# Shaping an antibody to a bacterial ferredoxin

A glutamate, ringed by three antibody arginines in the starting model, marks this site on a bacterial 4Fe-4S ferredoxin, the delta subunit of 2-oxoglutarate ferredoxin oxidoreductase. Binding was never measured; every structure and outcome here is a computer prediction.

Target sequence: MKGTAAQATGRIEIDFERCKACELCVPACPKTCIEMGKGINRQGYAAAVFARPGDCTGCAICAEFCPDVCIRVWR

Starting antibody Fv: VH: QVQLVQSGAEVKKPGSSVKVSCKASGYTSIFDIFSWVRQAPGQGLEWMGRIIIYRGYTNYAQKFQGRVTITADKSTSTAYMELSSLRSEDTAVYYCARPDYGRHYYRTFDYWGQGTTVTVSS VL: QSVLTQPPSASGTPGQRVTISCSGSSSNTGVGFLNWYQQLPGTAPKLLIYDNNKRPRGVPDRFSGSKSGTSASLAISGLQSEDEADYYCAARDNSLRVTVFGGGIKLTVL

Predicted structure:
């Protein structure tokens, strides 16, 4: 099939309770898939959220930048 | 040990701009976060904004939105705060601050610069 | 605009316990975190308490923090003359993603 290039579809999961809201993952994502959320975890942090899942390529740069190891990446 | 050294005191006229520098020495990282906090004479601490050096990601307090610009030079681990359209009420000591990495991210100010006095007078 | 409210002053006598308060609201403060900063006269602030109740290295255990809902307290036991300083609470406003300082409280040691 010719036409639209196949896009890599990735997904991440952010551990809501472990996140300490440092925001480093936000500029780390080249597709701007991550924002800081409104939900407050048990530690009192407003954790990051996977706001634009359709744009994720599964590159894992966000996970590399997370100092609390909160992000799992799926391809 | 992280040390933050700021540029020297400045005297400015109303309507002008000031640019204060803050150089980090010791441990540096692409995770470097610099915050700017000011304190007018006899007054409390007022947060102005911050930068994550990686890709220049900034957030500003609403009060300063449009007048403050925070930038950084990754190669020298130096942050800059520029405040434009100065008024007499901008007379203050301007501090830079940053967290200790590991357990304290942008929410804490573990290291503080010595402060830079900016005086705005005609 | 987010507001953390502190009384303007407090006092105590050497050896006593003093409690310094900080009040926010759920709509415009970081309800989960409060940090405390001590500012001695003529100096930059110093981190005293982080994450509501944790002490950084070098801060004596006579300083303790607590938080219940949007209200927080800093307790200083065994008050000493060198504890005379300004004390600021600080929190993240999660909706605006900014840090807010309380107005500060001047502690006088009598």
């Amino acid at each position: 099939m010719k036409g639209t290039a196949a896009q890599a579809t990735g997904r991440i999961e952010i551990d809501f309770e472990r996140c300490k809201a440092c925001e480093l993952c936000v500029p780390a994502c080249p597709k701007t898939c991550i924002e800081m959320g409104k939900g407050i975890n048990r530690q009192g942090y407003a954790a990051a959220v996977f706001a634009r899942p359709g744009d994720c390529t599964g590159c894992a740069i966000c996970a590399e930048f997370c100092p609390d190891v909160c992000i799992r990446v799926w391809r | 040990q992280v040390q933050l050294v700021q540029s020297g005191a400045e005297v400015k006229k109303p309507g002008s701009s000031v640019k204060v520098s803050c150089k980090a020495s010791g441990y540096t990282s692409i995770f470097d976060i610099f915050s700017w906090v000011r304190q007018a004479p006899g007054q409390g601490l007022e947060w102005m904004g911050r930068i994550i050096i990686y890709r220049g990601y900034t957030n500003y307090a609403q009060k300063f939105q449009g007048r403050v610009t925070i930038t950084a030079d990754k190669s020298t681990s130096t942050a800059y705060m520029e405040l434009s359209s100065l008024r007499s009420e901008d007379t203050a000591v301007y501090y830079c601050a940053r967290p200790d990495y590991g357990r304290h991210y942008y929410r804490t100010f573990d290291y503080w610069g010595q402060g830079t006095t900016v005086t705005v007078s005609s | 605009q987010s507001v953390l409210t502190q009384p303007p002053s407090a006092s105590g006598t050497p050896g006593q316990r003093v409690t310094i308060s900080c009040s926010g609201s759920s709509s415009n403060t970081g309800v989960g975190f409060l940090n405390w900063y001590q500012q001695l006269p003529g100096t930059a602030p110093k981190l005293l308490i982080y994450d509501n109740n944790k002490r950084p290295r070098g801060v004596p255990d006579r300083f303790s923090g607590s938080k219940s809902g949007t209200s927080a307290s800093l307790a200083i036991s065994g008050l000493q003359s060198e504890d005379e300083a300004d004390y600021y609470c600080a929190a993240r406003d999660n909706s605006l993603r900014v840090t807010v300082f309380g107005g500060g409280i001047k502690l006088t040691v009598l």

Numbering runs sequentially along each chain. Antibody residues are marked VH or VL, and unmarked residues belong to the target. Each variant is compared with the baseline, the best design so far.

## Leucine in place of VH Phe31

How does a smaller hydrophobic side chain fare in CDR-H1? Leucine is predicted to improve binding and joins the baseline. Both side chains rest against Phe65, so the contacts do not explain the gain.

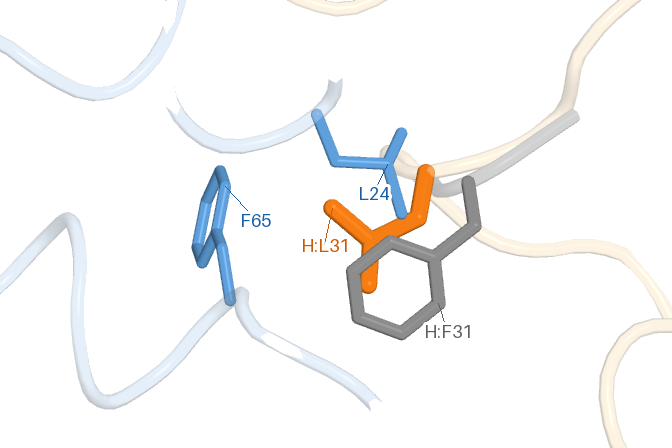
Leucine (orange) in place of VH Phe31 (gray), with the target's Leu24 and Phe65 (blue). Throughout, dashed lines are the polar contacts of just the one model drawn; the text counts only contacts that most of the models share.

## Phenylalanine in place of VH Tyr57

What happens when this CDR-H2 tyrosine loses its hydroxyl? The mutation is predicted to impair binding greatly, so tyrosine stays. The ring still meets Val26 and Pro27, but no longer touches or hydrogen-bonds to Glu23, suggesting that the hydroxyl anchors it to that carboxylate. VL Lys54 also ends up near the like-charged Lys20.

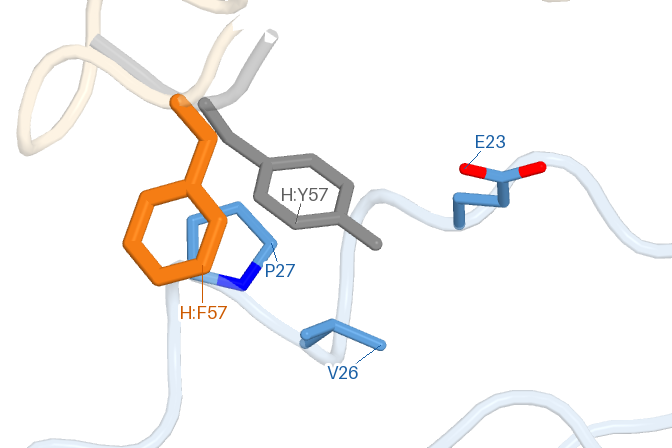
Phenylalanine in place of VH Tyr57, with Glu23, Val26 and Pro27.

## Methionine in place of VL Phe33

What does trading a ring for a flexible chain do in CDR-L1? It is predicted to improve binding, and methionine is carried forward. Contact with Gln43 goes, but the residue stays against Tyr45 and now hydrogen-bonds to it through its own backbone. Flexibility may let the loop settle closer.

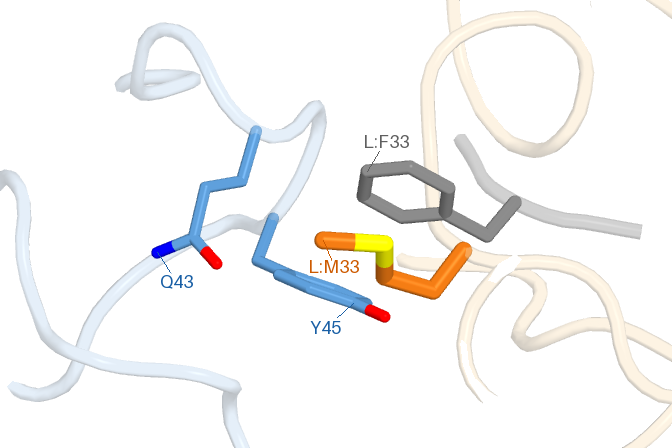
Methionine in place of VL Phe33, with Gln43 and Tyr45.

## Tyrosine in place of VH Arg55

How does tyrosine compare with this CDR-H2 arginine? It is predicted to impair binding severely and is dropped. Arginine touches Pro27 and donates hydrogen bonds to the backbone of Pro27 and Cys29. Tyrosine loses those bonds and lies across Pro27, Ala28 and Phe65. It may crowd its neighbours, since VH Ile52 and VH Tyr54 both leave Pro27.

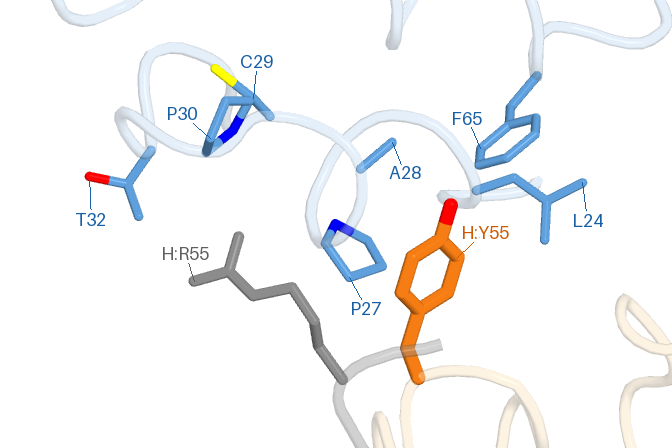
Tyrosine in place of VH Arg55, with Pro27, Ala28, Cys29 and Phe65.

## Methionine in place of VL Asn94

What follows when this CDR-L3 amide becomes nonpolar? Predicted binding is greatly impaired, and asparagine remains. It nestles against Ile40, Tyr45 and Ala46 while hydrogen-bonding to the backbone of Gly44 and Ala46. Methionine touches Ala21, Tyr45 and Ala46 but makes neither bond, the likely cause. The bond from VH Tyr57 to Glu23 also disappears.

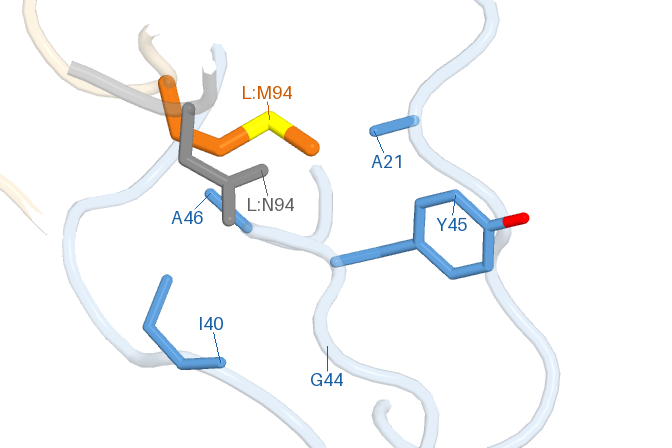
Methionine in place of VL Asn94, with Ala21, Ile40, Gly44, Tyr45 and Ala46.

## Isoleucine in place of VH Tyr57

How does a branched aliphatic residue fare here in CDR-H2? Isoleucine is predicted to impair binding sharply and is set aside. It keeps Pro27 but loses Val26 and the hydrogen bond to Glu23, and the antibody shifts on the target. Hydrophobicity alone seems insufficient.

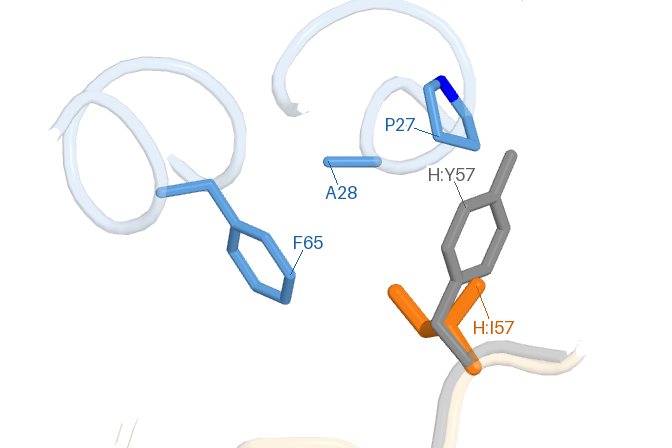
Isoleucine in place of VH Tyr57, with Pro27, Ala28 and Phe65, the old binder overlaid on the new pose.

## Valine in place of VH Tyr54, glycine in place of VH His104, isoleucine in place of VL Val31, threonine in place of VL Asn94

What do these mutations in CDR-H2, H3, L1 and L3 do together? They are predicted to impair binding greatly, and none is kept.

Valine holds Phe65 but lacks tyrosine's reach to Pro27 and Ala28. Glycine gives up histidine's packing and hydrogen bond at Pro67, while isoleucine loses a faint touch on Gln43 and Gly44. Threonine meets only Ala21, without asparagine's bonds to the target backbone. The salt bridge from VL Arg97 to Glu23 also breaks. No single mutation can be blamed.

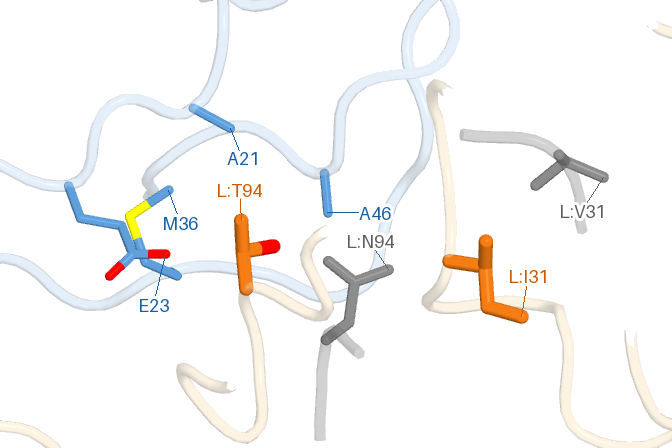
Threonine in place of VL Asn94 and isoleucine in place of VL Val31, with Ala21, Glu23, Met36 and Ala46, the old binder overlaid on the new pose.

## Lysine in place of VH Leu31, arginine in place of VH His104, histidine in place of VH Arg107, aspartate in place of VL Met33

What comes of rearranging charges across CDR-H1, H3 and L1? The combination is predicted to improve binding, and all four mutations enter the baseline.

Lysine keeps Phe65, adds Leu24 and hydrogen-bonds to the Glu64 backbone. Arginine retains the bond to the Pro67 backbone, forms a salt bridge with Asp68 and bonds to Lys20 through its own backbone. Histidine preserves contacts with Tyr45 and the Lys20 backbone, adding a bond to the Ala21 backbone. Aspartate stays against Tyr45, bonding through its side chain where methionine uses its backbone.

Elsewhere, VH Tyr106 gains a hydrogen bond to Asp68, and VH Arg50 gains one to the Cys22 backbone. The richer polar network plausibly helps, though the credit cannot be divided.

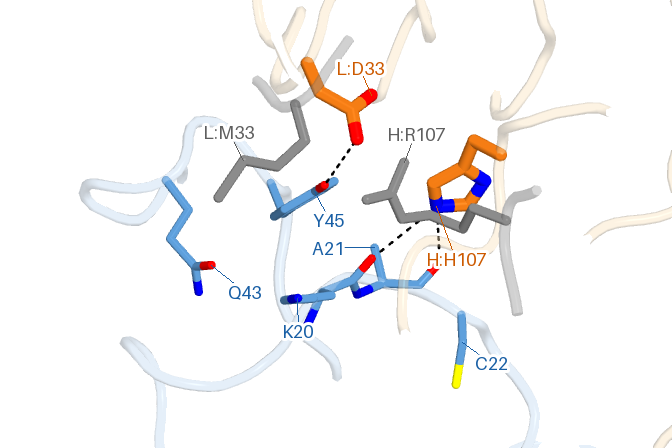
Histidine in place of VH Arg107 and aspartate in place of VL Met33, with Lys20, Ala21 and Tyr45.

## Glutamate in place of VH Tyr57

What does an acid do at this CDR-H2 position? A large impairment of binding is predicted, so the baseline stands. Glutamate touches Pro27 but loses Val26 and Glu23. Its carboxylate cannot donate tyrosine's hydrogen bond and probably repels Glu23.

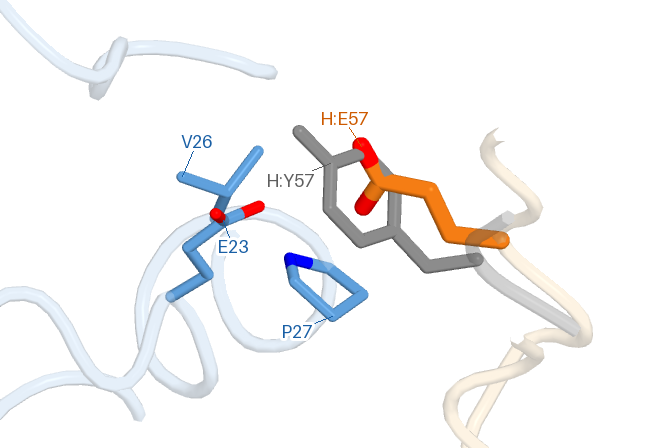
Glutamate in place of VH Tyr57, with Glu23, Val26 and Pro27.

## Histidine in place of VH Arg104

What if this CDR-H3 position alone reverts? Histidine is predicted to impair binding, so arginine stays. The bond to the Pro67 backbone survives, but the Asp68 salt bridge and the bond to Lys20 go. This isolates a contribution from arginine, probably through its charge and reach.

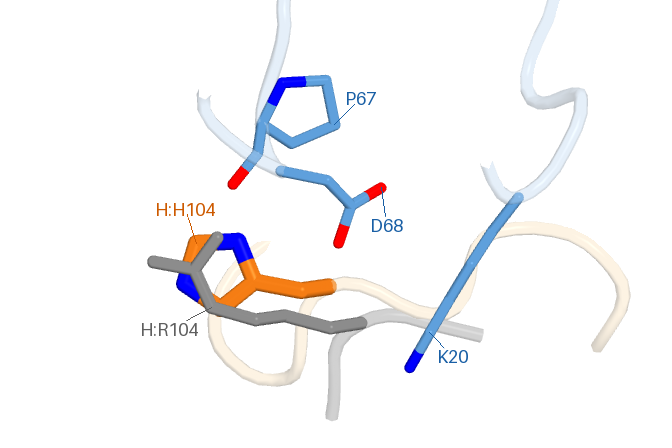
Histidine in place of VH Arg104, with Lys20, Pro67 and Asp68.

## Asparagine in place of VH Ile30, valine in place of VH Tyr57, asparagine in place of VL Gly30, histidine in place of VL Asn94

How does this set in CDR-H1, H2, L1 and L3 fare? It is predicted to impair binding severely and is discarded. VH Asn30 loses a glancing contact with Phe65, while VL Asn30 newly grazes Gly44. Valine keeps only Pro27, and histidine touches Ala21 and Ala46 without bonding to the target backbone. The missing hydrogen bonds to Glu23, Gly44 and Ala46 are plausible causes, though none is isolated.

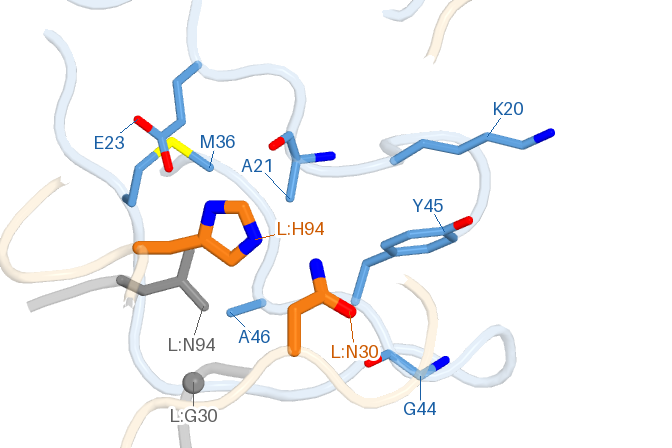
Histidine in place of VL Asn94 and asparagine in place of VL Gly30, with Ala21, Gly44 and Ala46, the old binder overlaid on the new pose.

## Methionine in place of VH Arg104

What does length without charge do in CDR-H3? This variant is predicted to impair binding and is not kept. Methionine lies against Pro67 and Asp68 with none of arginine's polar bonds, and VH Tyr106 loses Lys20 and Asp68. As with histidine, the absent salt bridge probably matters.

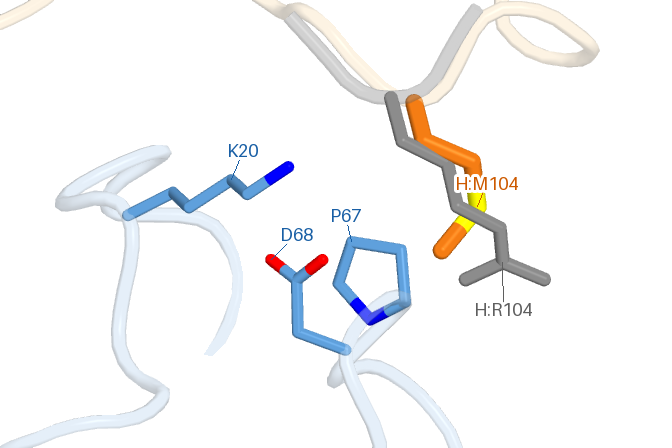
Methionine in place of VH Arg104, with Lys20, Pro67 and Asp68.

## Phenylalanine in place of VH Tyr106

What is the effect of removing this CDR-H3 hydroxyl? Predicted binding is impaired, and tyrosine is retained. Phenylalanine keeps Cys22 and Pro67 and gains Leu24, but loses Lys20 and the hydrogen bond to Asp68. The new nonpolar contact apparently does not compensate.

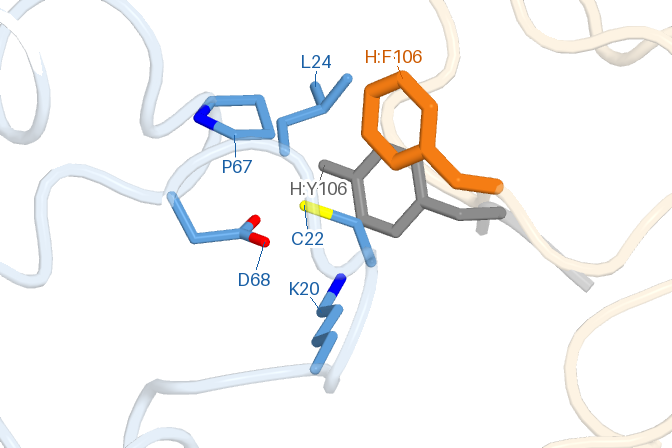
Phenylalanine in place of VH Tyr106, with Lys20, Cys22, Leu24, Pro67 and Asp68.

## Aspartate in place of VL Asn94

How does an acid of similar shape fare in CDR-L3? Aspartate is predicted to impair binding greatly, leaving the baseline unchanged. It merely brushes Gly44, Tyr45 and Ala46, losing Ile40 and both bonds to the target backbone. The amide's ability to donate hydrogen bonds appears to count for more than its shape.

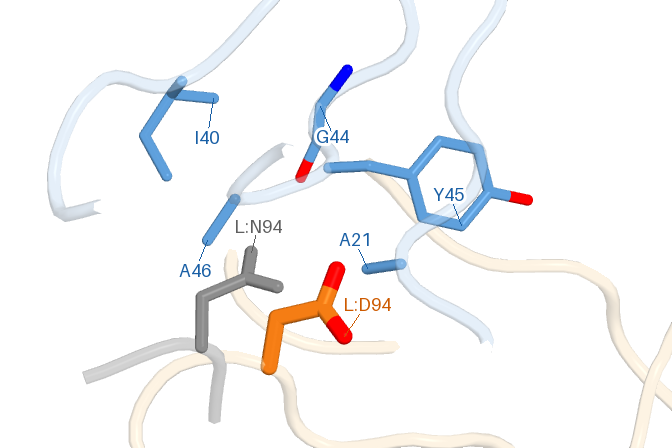
Aspartate in place of VL Asn94, with Ile40, Gly44, Tyr45 and Ala46.

## Leucine in place of VH Arg55

What does leucine do at this CDR-H2 position? It is predicted to impair binding sharply and is dropped. In this baseline arginine only rests on Pro27, so its earlier hydrogen bonds cannot explain the result. Leucine, like tyrosine, spreads onto Ala28 and Phe65. The antibody shifts, and VH Arg50 loses its salt bridge with Glu23. A hydrophobic residue here may pull the loop out of position.

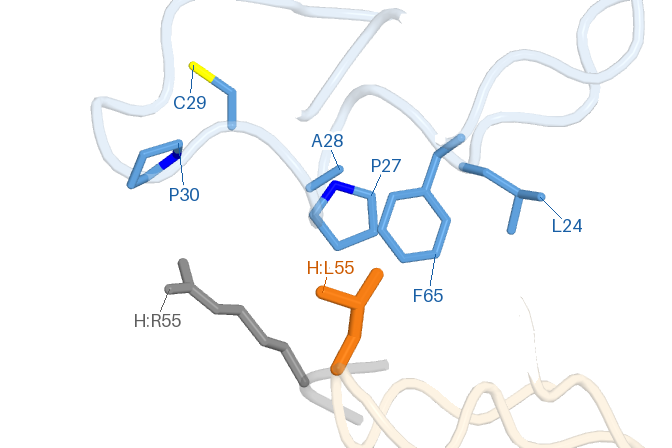
Leucine in place of VH Arg55, with Pro27, Ala28 and Phe65.

## Tyrosine in place of VH Lys31

What happens when a ring returns to this CDR-H1 position? Tyrosine is predicted to impair binding greatly, so lysine stays. Contact with Phe65 persists, but Leu24 and the bond to the Glu64 backbone are lost. Together with leucine's advantage over phenylalanine, this suggests that rings fit poorly here.

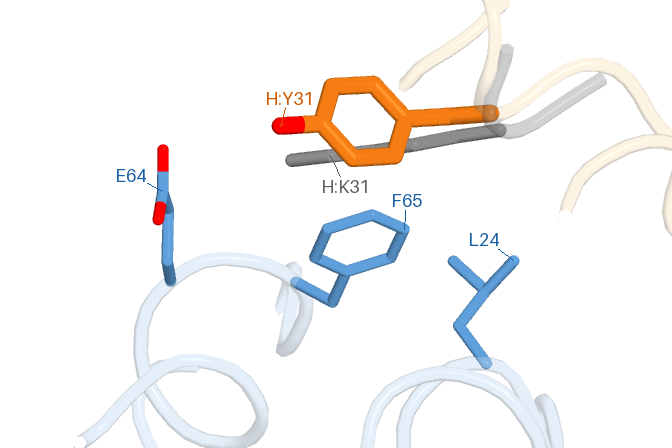
Tyrosine in place of VH Lys31, with Leu24, Glu64 and Phe65.

## Isoleucine in place of VL Asn94

How does a branched nonpolar residue fare in CDR-L3? Predicted binding is severely impaired, and asparagine is kept. Isoleucine touches Gly44 and Tyr45 but loses Ile40, Ala46 and both hydrogen bonds. Every replacement tried here loses those bonds, which points to their importance.

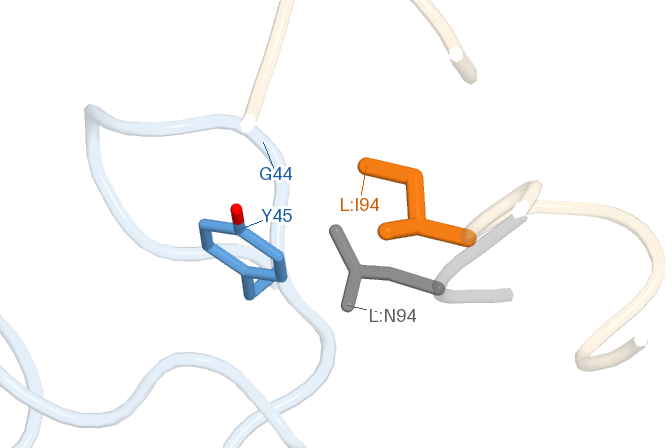
Isoleucine in place of VL Asn94, with Gly44 and Tyr45, the old binder overlaid on the new pose.

## The resulting design and what the target wants

The best design carries lysine in place of VH Phe31, arginine in place of VH His104, histidine in place of VH Arg107 and aspartate in place of VL Phe33. Together they are predicted to improve binding greatly over the start, and the interface is modelled with confidence.

Final sequence: VH: QVQLVQSGAEVKKPGSSVKVSCKASGYTSIKDIFSWVRQAPGQGLEWMGRIIIYRGYTNYAQKFQGRVTITADKSTSTAYMELSSLRSEDTAVYYCARPDYGRRYYHTFDYWGQGTTVTVSS VL: QSVLTQPPSASGTPGQRVTISCSGSSSNTGVGDLNWYQQLPGTAPKLLIYDNNKRPRGVPDRFSGSKSGTSASLAISGLQSEDEADYYCAARDNSLRVTVFGGGIKLTVL

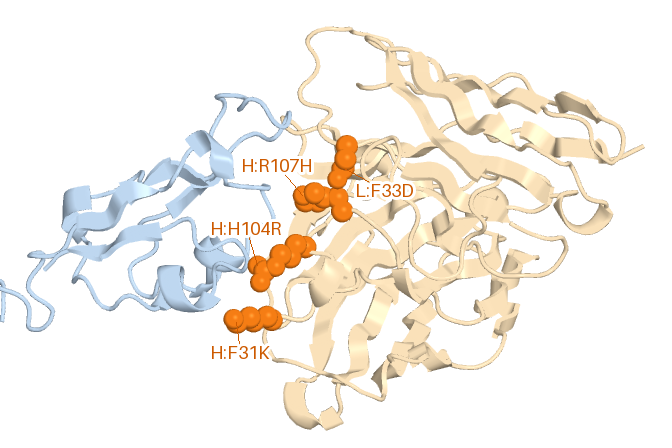
The final complex, with the target pale blue, the binder pale orange and side chains that differ from the start as orange spheres.

The predictions favor surrounding Glu23 with positive charge from VH Arg50, VL Arg92 and VL Arg97, plus a hydroxyl from VH Tyr57, whose ring covers Val26 and Pro27. They favor a small amide, VL Asn94, against the backbone of Gly44 and Ala46. At Asp68 they prefer the charge of VH Arg104 and the hydroxyl of VH Tyr106. VH Lys31 supplies a slender chain for Leu24 and Phe65, with a donor for the Glu64 backbone. VH His107 and VL Asp33 meet Tyr45, though neither is tested alone.

The changes to avoid, by these predictions, are rings at VH position 31, hydrophobic replacements for VH Arg55, loss of the polar partners of Asp68, and any trade of the hydrogen bonds of VH Tyr57 or VL Asn94 for nonpolar contact or negative charge.